# Fitting a minibinder to a thioredoxin domain from Cytophagales

How do you cover exposed aromatic side chains while also satisfying the carboxylates and backbone groups around them? That is the problem at this site on a thioredoxin domain-containing protein from Cytophagales. Much of the surface is made of loops, and any polar group that loses its water to a binder needs a new partner. All binding effects here are estimated from modelled structures, and none has been tested experimentally.

Target sequence: MEKTQRKEKNIVAKLKAPTVLEVKWSVLEKLLNSNTDTTYIVNFWATWCGPCVKELPCFEELNRNYASQKVRIVLVSMDFVDDMEDRVVPMVERMKLKNTVWLLNEPDANSWIERVDANWSGALPATLIINTKQQKRVFYEKSLDYETLNRKLSYFVDE

Starting minibinder, 87 residues: MLEIDGVKIKKDEKRITIQLDDIIAKARAEKSDDGKLYARILVHKIGDDSSQPKVKSVEVENEEEAVEVALEEAKKYKEKVDEKEKQ

Modelled complex:
């Protein structure tokens, strides 16, 4: 009996890990105000954004190389919600993205774009690197390569 | 599809799509938790990975205004893209 129930719980846990999670701004806001010693890399992208898609492998490489450190990468899709199943999920699966993927369903982008960074025009790709406990943050409104990302992360996690 | 003065406008159940030359703007009007209606606008240049696409929201009174603001954002984006190509 106990072994059967444990096997069923493991199956349910795997089914509770969706490929893409639809979130509101409040979920991202909690991350940005976490006050933990975790360095978050928050990348804003979309399936229709060619330069965004081209840089996604850089974040996958970062995830592998920083796996033993307090670094978490969150890929935030700006796609319309009704494109989640037909565009976002298939792309995440095809590219075998292992990082957390959220789709931000917030109709009033003005309510949160400036709260990510006051100078952000809404242009994609954009990347925020933040550690709230260390009071460190940097924002890039441009494409990034692995070397640039790795160099900046070493500053956040270098002790 | 409606075509007026070189602008192609398509509206279906999902969204409004505006094509102004090589610029595409897609918009959807949705009600936010504050009870207000917003047009979320995604705008980009067709076939050009060197220009950055843009996301914007504009508060609107109805779907007709959503079409108007999406067209305005497409025009603003085209002007910015065209200006950079001249430099």
């Amino acid at each position: 009996m106990e072994k059967t129930q444990r096997k069923e719980k493991n199956i349910v846990a795997k089914l509770k890990a969706p490929t893409v999670l639809e979130v509101k701004w409040s979920v991202l806001e909690k991350l940005l105000n976490s006050n933990t010693d975790t360095t978050y890399i928050v990348n804003f992208w979309a399936t229709w954004c060619g330069p965004c898609v081209k840089e996604l492998p850089c974040f996958e490489e970062l995830n592998r190389n920083y796996a033993s450190q307090k670094v978490r990468i969150v890929l935030v899709s700006m796609d319309f919600v009704d494109d989640m199943e037909d565009r976002v999920v298939p792309m995440v699966e095809r590219m075998k993205l292992k990082n957390t993927v959220w789709l931000l369903n917030e109709p009033d982008a003005n309510s949160w774009i400036e709260r990510v960074d006051a100078n952000w025009s809404g242009a994609l790709p954009a990347t925020l690197i933040i550690n709230t406990k260390q009071q460190k943050r940097v924002f890039y409104e441009k494409s990034l390569d692995y070397e640039t990302l790795n160099r900046k992360l070493s500053y956040f996690v270098d002790e | 599809m409606l075509e007026i003065d070189g602008v192609k406008i398509k509206k279906d159940e999902k969204r409004i799509t505006i094509q102004l030359d090589d610029i595409i703007a897609k918009a959807r009007a949705e009600k936010s938790d504050d009870g207000k209606l917003y047009a979320r606008i995604l705008v980009h240049k067709i076939g050009d990975d060197s220009s950055q696409p843009k996301v914007k929201s504009v508060e609107v009174e109805n779907e007709e205004e959503a079409v108007e603001v999406a067209l305005e954002e497409a025009k603003k984006y085209k002007e910015k893209v065209d200006e950079k190509e001249k430099q």

Mutations are always in the binder. Each candidate is compared with the parent sequence, meaning the best design up to that point.

## 1. Arg28 to Lys, Glu30 to Val, Val55 to Arg

Arg28 contacts target Phe80 and Asp82, Glu30 rests on target Pro107, and Val55, in strand 6, sits against target Trp48, Met78 and Leu124. The predicted loss is large. Lys28 and Val30 keep the old contacts, but Arg55 gives up Trp48 and Leu124 and reaches the backbone of target Glu106. Placing a charge on a hydrophobic patch is a plausible cause, though it is not tested alone.

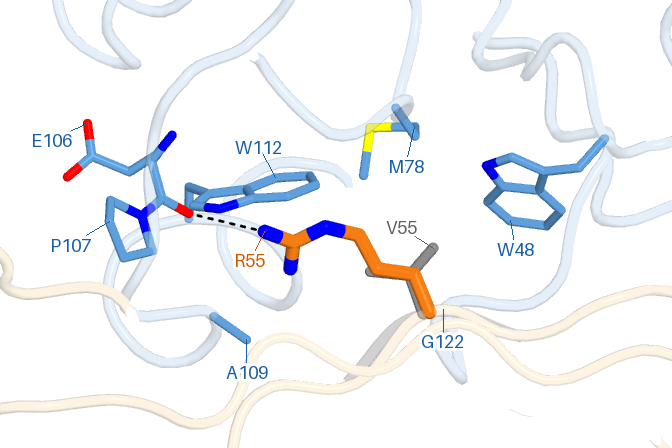
Val55 to Arg, with the old side chain gray, the new one orange, and target residues including Trp48, Met78 and Glu106 blue. In every panel, a dashed line is a polar contact in that particular model; only those that persist from model to model count as bonds in the text.

## 2. Tyr38 to Ile, Ser51 to Ile, Pro53 to Gly

Tyr38, in strand 5, lies on target Pro107 and Asp108. In a binder loop, Ser51 grazes target Pro51, while Pro53 touches target Trp48 and Cys49 and shares a backbone hydrogen bond with target Leu124. The modelled interface improves, and this becomes the parent sequence. Ile38 keeps only Asp108, Ile51 stays peripheral, and Gly53 retains just the backbone bond, while binder Arg40 takes over Pro107. The contacts do not explain the gain, although glycine may let the loop settle more comfortably.

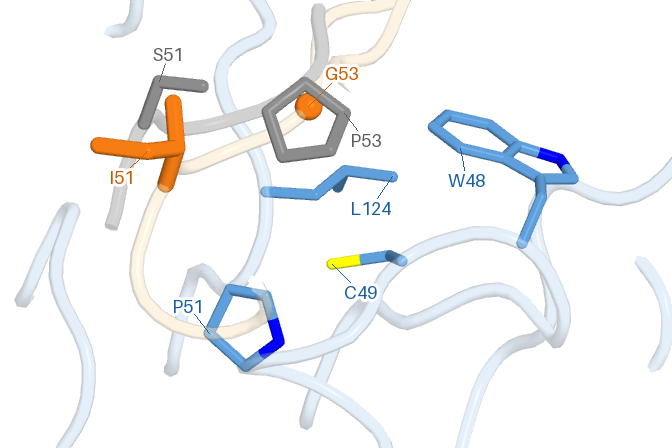
Pro53 to Gly and Ser51 to Ile near target Trp48, Cys49, Pro51 and Leu124.

## 3. Asp33 to Ala, Gly53 to Ile, Val55 to Tyr

Asp33 lies near the like-charged target Glu106, Gly53 bonds to the backbone of target Leu124, and Val55 touches target Trp48, Met78 and Gly122. Predicted affinity is lower. Ala33 removes the repulsion and Ile53 adds packing against target Cys49 and Leu124, but Tyr55 leaves Trp48 and meets target Ala109. Its ring may be too large for this spot, or the loop may prefer glycine.

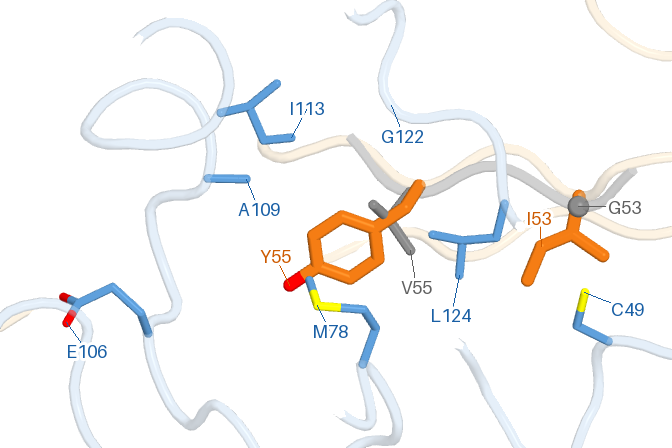
Val55 to Tyr and Gly53 to Ile beside target Cys49, Met78, Ala109 and Leu124.

## 4. Arg15 to Tyr, Lys54 to Ile, Ser57 to His

Arg15 touches target Phe80 and pairs with target Asp83, and Lys54 leans on target Ala123. Ser57 hydrogen bonds to target Pro107, Ala109 and Asn110. The result is a predicted loss. Tyr15 trades the salt bridge for a hydrogen bond, Ile54 keeps its contact, and His57 merely rests on Ala109. Losing the hydrogen bonds that a small serine makes at close range probably contributes.

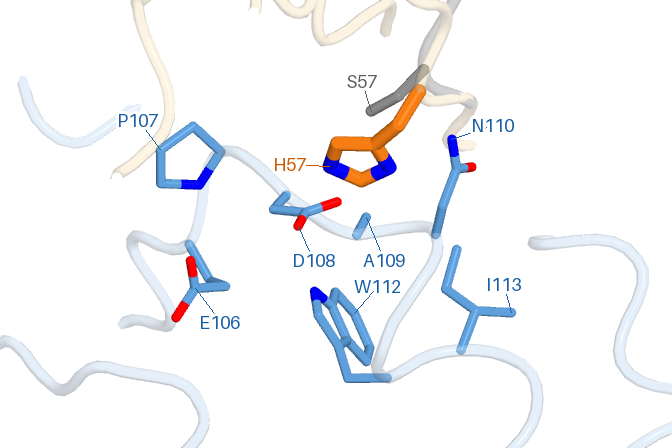
Ser57 to His beside target Pro107, Asp108, Ala109 and Asn110.

## 5. Ser50 to Glu, Lys54 to Val

Loop residue Ser50 only brushes target Pro51, and Lys54, in strand 6, contacts target Ala123. The modelled interface deteriorates sharply. Glu50 finds no stable partner, Val54 still touches Ala123, and binder Asp49 slips off target Gly50. Such modest changes leave the size of the loss unexplained.

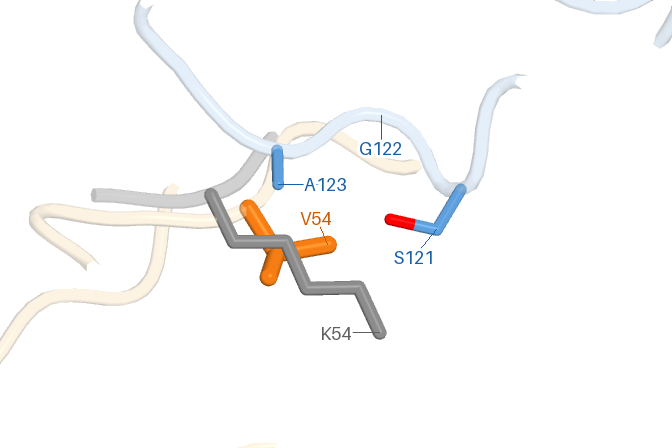
Lys54 to Val next to target Ser121, Gly122 and Ala123.

## 6. Arg15 to Ala, Glu30 to Thr

From strand 3, Arg15 reaches target Phe80 and Asp83, while Glu30, in strand 4, covers target Pro107. This pair gives a predicted loss. Both shorter side chains scarcely reach the target, the Asp83 salt bridge disappears, and binder Ser57 loses its bond to Pro107. Length probably matters here, since the methylene groups of long charged residues also supply packing.

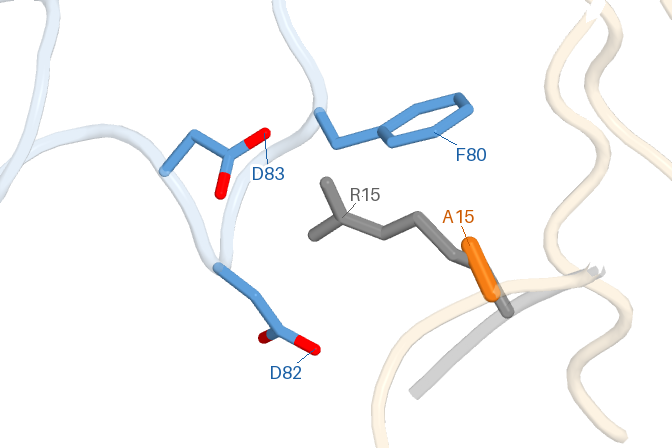
Arg15 to Ala facing target Phe80, Asp82 and Asp83.

## 7. Arg28 to Tyr, Val43 to Ala, Ile51 to Leu

Arg28 lies against target Phe80 and forms a salt bridge with target Asp82. Val43 and Ile51 skim target Trp48 and Pro51, respectively. Predicted affinity is much lower. Tyr28 still meets Phe80 and now hydrogen bonds to Asp82, while the other two remain marginal. The contacts offer no clear cause, but alanine, a poorer strand former than valine, might weaken the binder's own sheet.

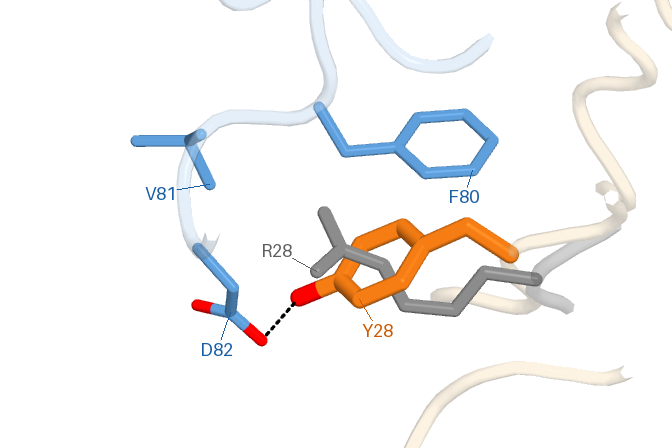
Arg28 to Tyr beside target Phe80, Val81 and Asp82.

## 8. Leu42 to Arg, Val55 to Ile

Leu42, in strand 5, spans target Trp48 and Phe80, and Val55 meets target Trp48, Met78 and Gly122. There is a predicted gain, so both mutations join the parent sequence. Arg42 keeps both aromatic contacts and adds a salt bridge to target Asp83. Ile55 preserves valine's packing and backbone bond to Gly122 while also reaching target Trp112. Each seems to extend an existing fit, and their contributions cannot be separated.

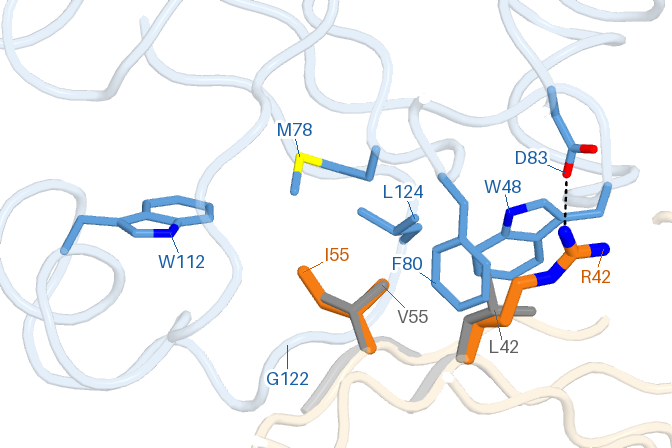
Val55 to Ile and Leu42 to Arg among target Trp48, Met78, Phe80, Asp83 and Trp112.

## 9. Arg28 to Glu, Val43 to Leu

In the new parent, Arg28 still engages target Phe80 and Asp82, and Val43 hardly reaches target Trp48. Predicted affinity is about the same. Leu43 stays marginal, and Glu28 keeps Phe80 but puts a negative charge beside Asp82. Tolerance of this reversal suggests that the Arg28 salt bridge is dispensable, and argues against blaming its loss for candidate 7.

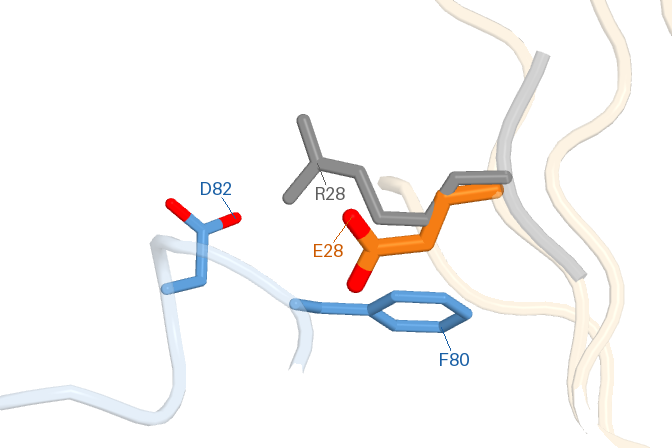
Arg28 to Glu near target Phe80 and Asp82.

## 10. Lys26 to Met, His44 to Ala

Lys26, in strand 4, grazes target Phe80, while His44, in strand 5, rests on target Trp48. The modelled interface holds about level. Met26 and Ala44 both touch Trp48, so methionine may make up for the missing histidine ring.

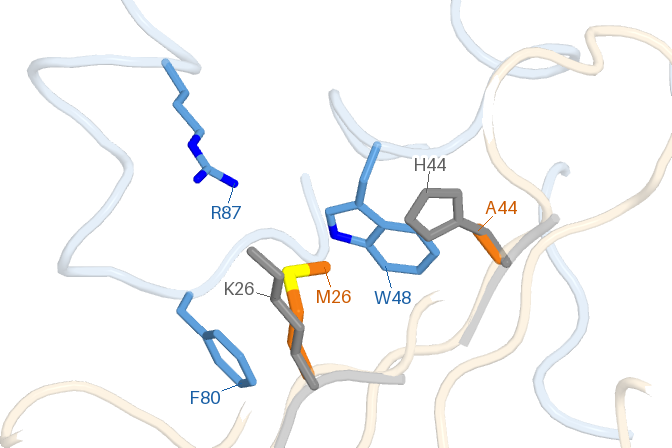
Lys26 to Met and His44 to Ala around target Trp48, Phe80 and Arg87.

## 11. Arg28 to Glu, Arg40 to Ala, Val43 to Leu

This repeats candidate 9 and also shortens Arg40, a strand 5 residue that touches target Phe80 and Pro107 and hydrogen bonds to target Asn105. No clear gain or loss is predicted. Ala40 retains only Pro107, and binder Arg42 exchanges its salt bridge for a bond to the backbone of target Met78. That rearrangement may offset the lost contacts.

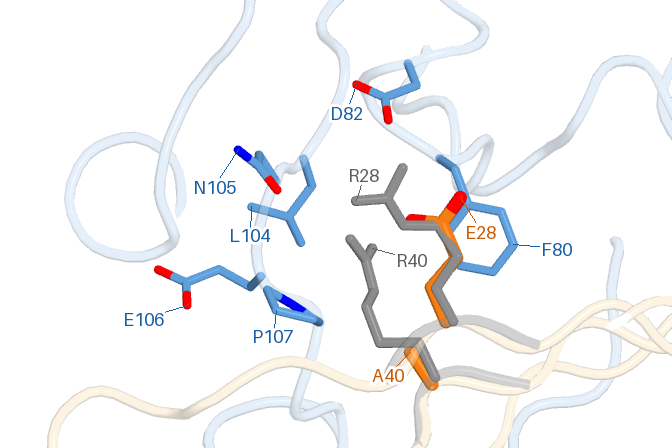
Arg40 to Ala and Arg28 to Glu with target Phe80, Asp82, Asn105 and Pro107.

## 12. Ala27 to Asn, Arg40 to Ala

Ala27, in strand 4, has only a glancing contact with target Phe80, whereas Arg40 meets target Phe80, Asn105 and Pro107. Predicted affinity hardly moves. Asn27 makes no lasting contact, and Ala40 touches Phe80 and Pro107 without the Asn105 hydrogen bond, which again appears optional.

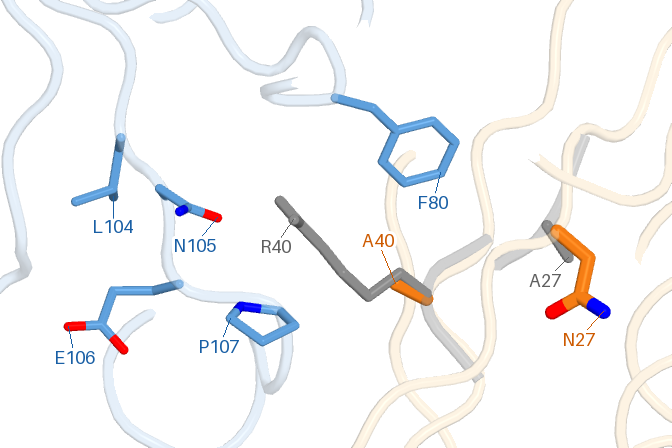
Arg40 to Ala and Ala27 to Asn near target Phe80, Asn105 and Pro107.

## 13. Lys26 to Met, Val60 to Leu

Lys26 sits at the fringe of target Phe80, and loop residue Val60 has no regular target partner. The prediction is essentially unchanged. Met26 only brushes Phe80 and Leu60 stays off the target, so both are probably too peripheral to matter here.

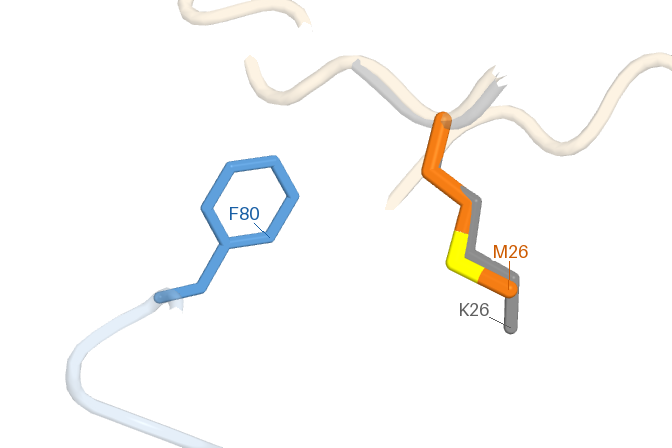
Lys26 to Met beside target Phe80.

## 14. Leu2 to Ile, Arg40 to Ala, Val43 to Leu

Leu2, in strand 1, lies outside the interface, Arg40 reaches target Phe80, Asn105 and Pro107, and Val43 skims target Trp48. The modelled interface is comparable to the parent's. Ala40 keeps Pro107, while Ile2 and Leu43 add no contacts. Binder His44 gains a bond to the Trp48 backbone and Ile55 meets target Ile113, perhaps in compensation.

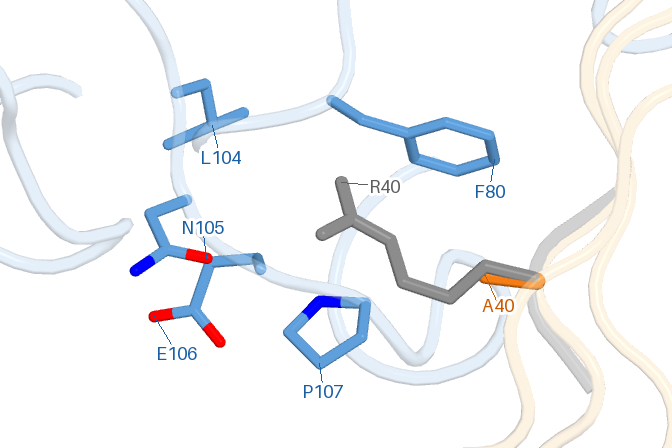
Arg40 to Ala opposite target Phe80 and the stretch from Leu104 to Pro107.

## 15. Arg40 to Ala, Lys80 to Met

Arg40 links target Phe80 with target Asn105 and Pro107, while Lys80, on the binder's helix, has no persistent target contact. Predicted affinity stays much the same. Met80 remains off the interface, Ala40 holds Pro107, and binder Arg42 switches from target Asp83 to the backbone of target Met78. That switch accompanies every Ala40 candidate, suggesting that Arg42 has alternative polar partners.

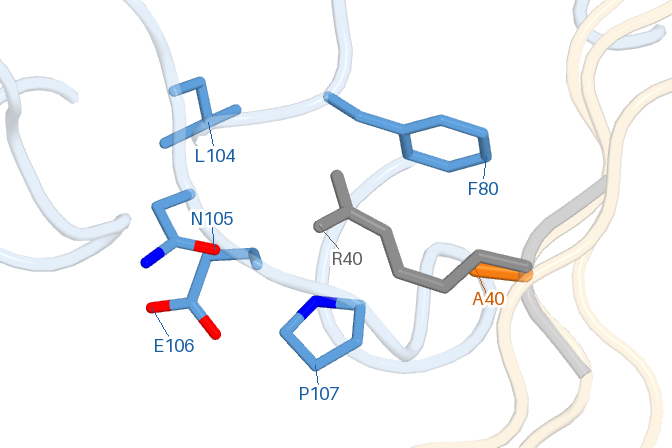
Arg40 to Ala alongside target Phe80, Asn105 and Pro107.

## What this target wants from a binder

The best design overall is candidate 8, with a confidently modelled interface and higher predicted affinity than the start. It carries Tyr38 to Ile, Leu42 to Arg, Ser51 to Ile, Pro53 to Gly and Val55 to Ile.

Final sequence: MLEIDGVKIKKDEKRITIQLDDIIAKARAEKSDDGKLIARIRVHKIGDDSIQGKIKSVEVENEEEAVEVALEEAKKYKEKVDEKEKQ

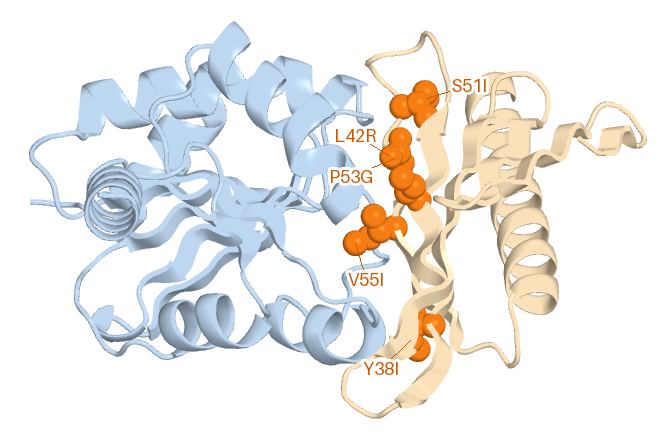
The final complex, with the target pale blue, the binder pale orange and the mutated side chains as orange spheres.

The predictions favor a binder whose backbone at positions 53 and 55 pairs with target Leu124 and Gly122, with glycine at 53 in the best design. Position 55 suits a branched aliphatic residue, with isoleucine reaching target Trp48, Met78 and Trp112. At 42, arginine can lie across target Trp48 and Phe80 and still offer its charged tip to a polar partner. The models also favor keeping binder Arg15 near target Asp82 and Asp83, and a small hydrogen-bonding Ser57 against the backbone of target Pro107 and Ala109. These preferences are inferred from mutations made in groups.

Binder positions 26, 40 and 44 tolerate the substitutions tried, and position 28 even accepts a charge reversal. The changes to avoid are those that accompany predicted losses: arginine or tyrosine at 55, histidine at 57, replacement of Arg15 and, with less clear cause, branched residues at 30 or 54, tyrosine at 28 and alanine at 43.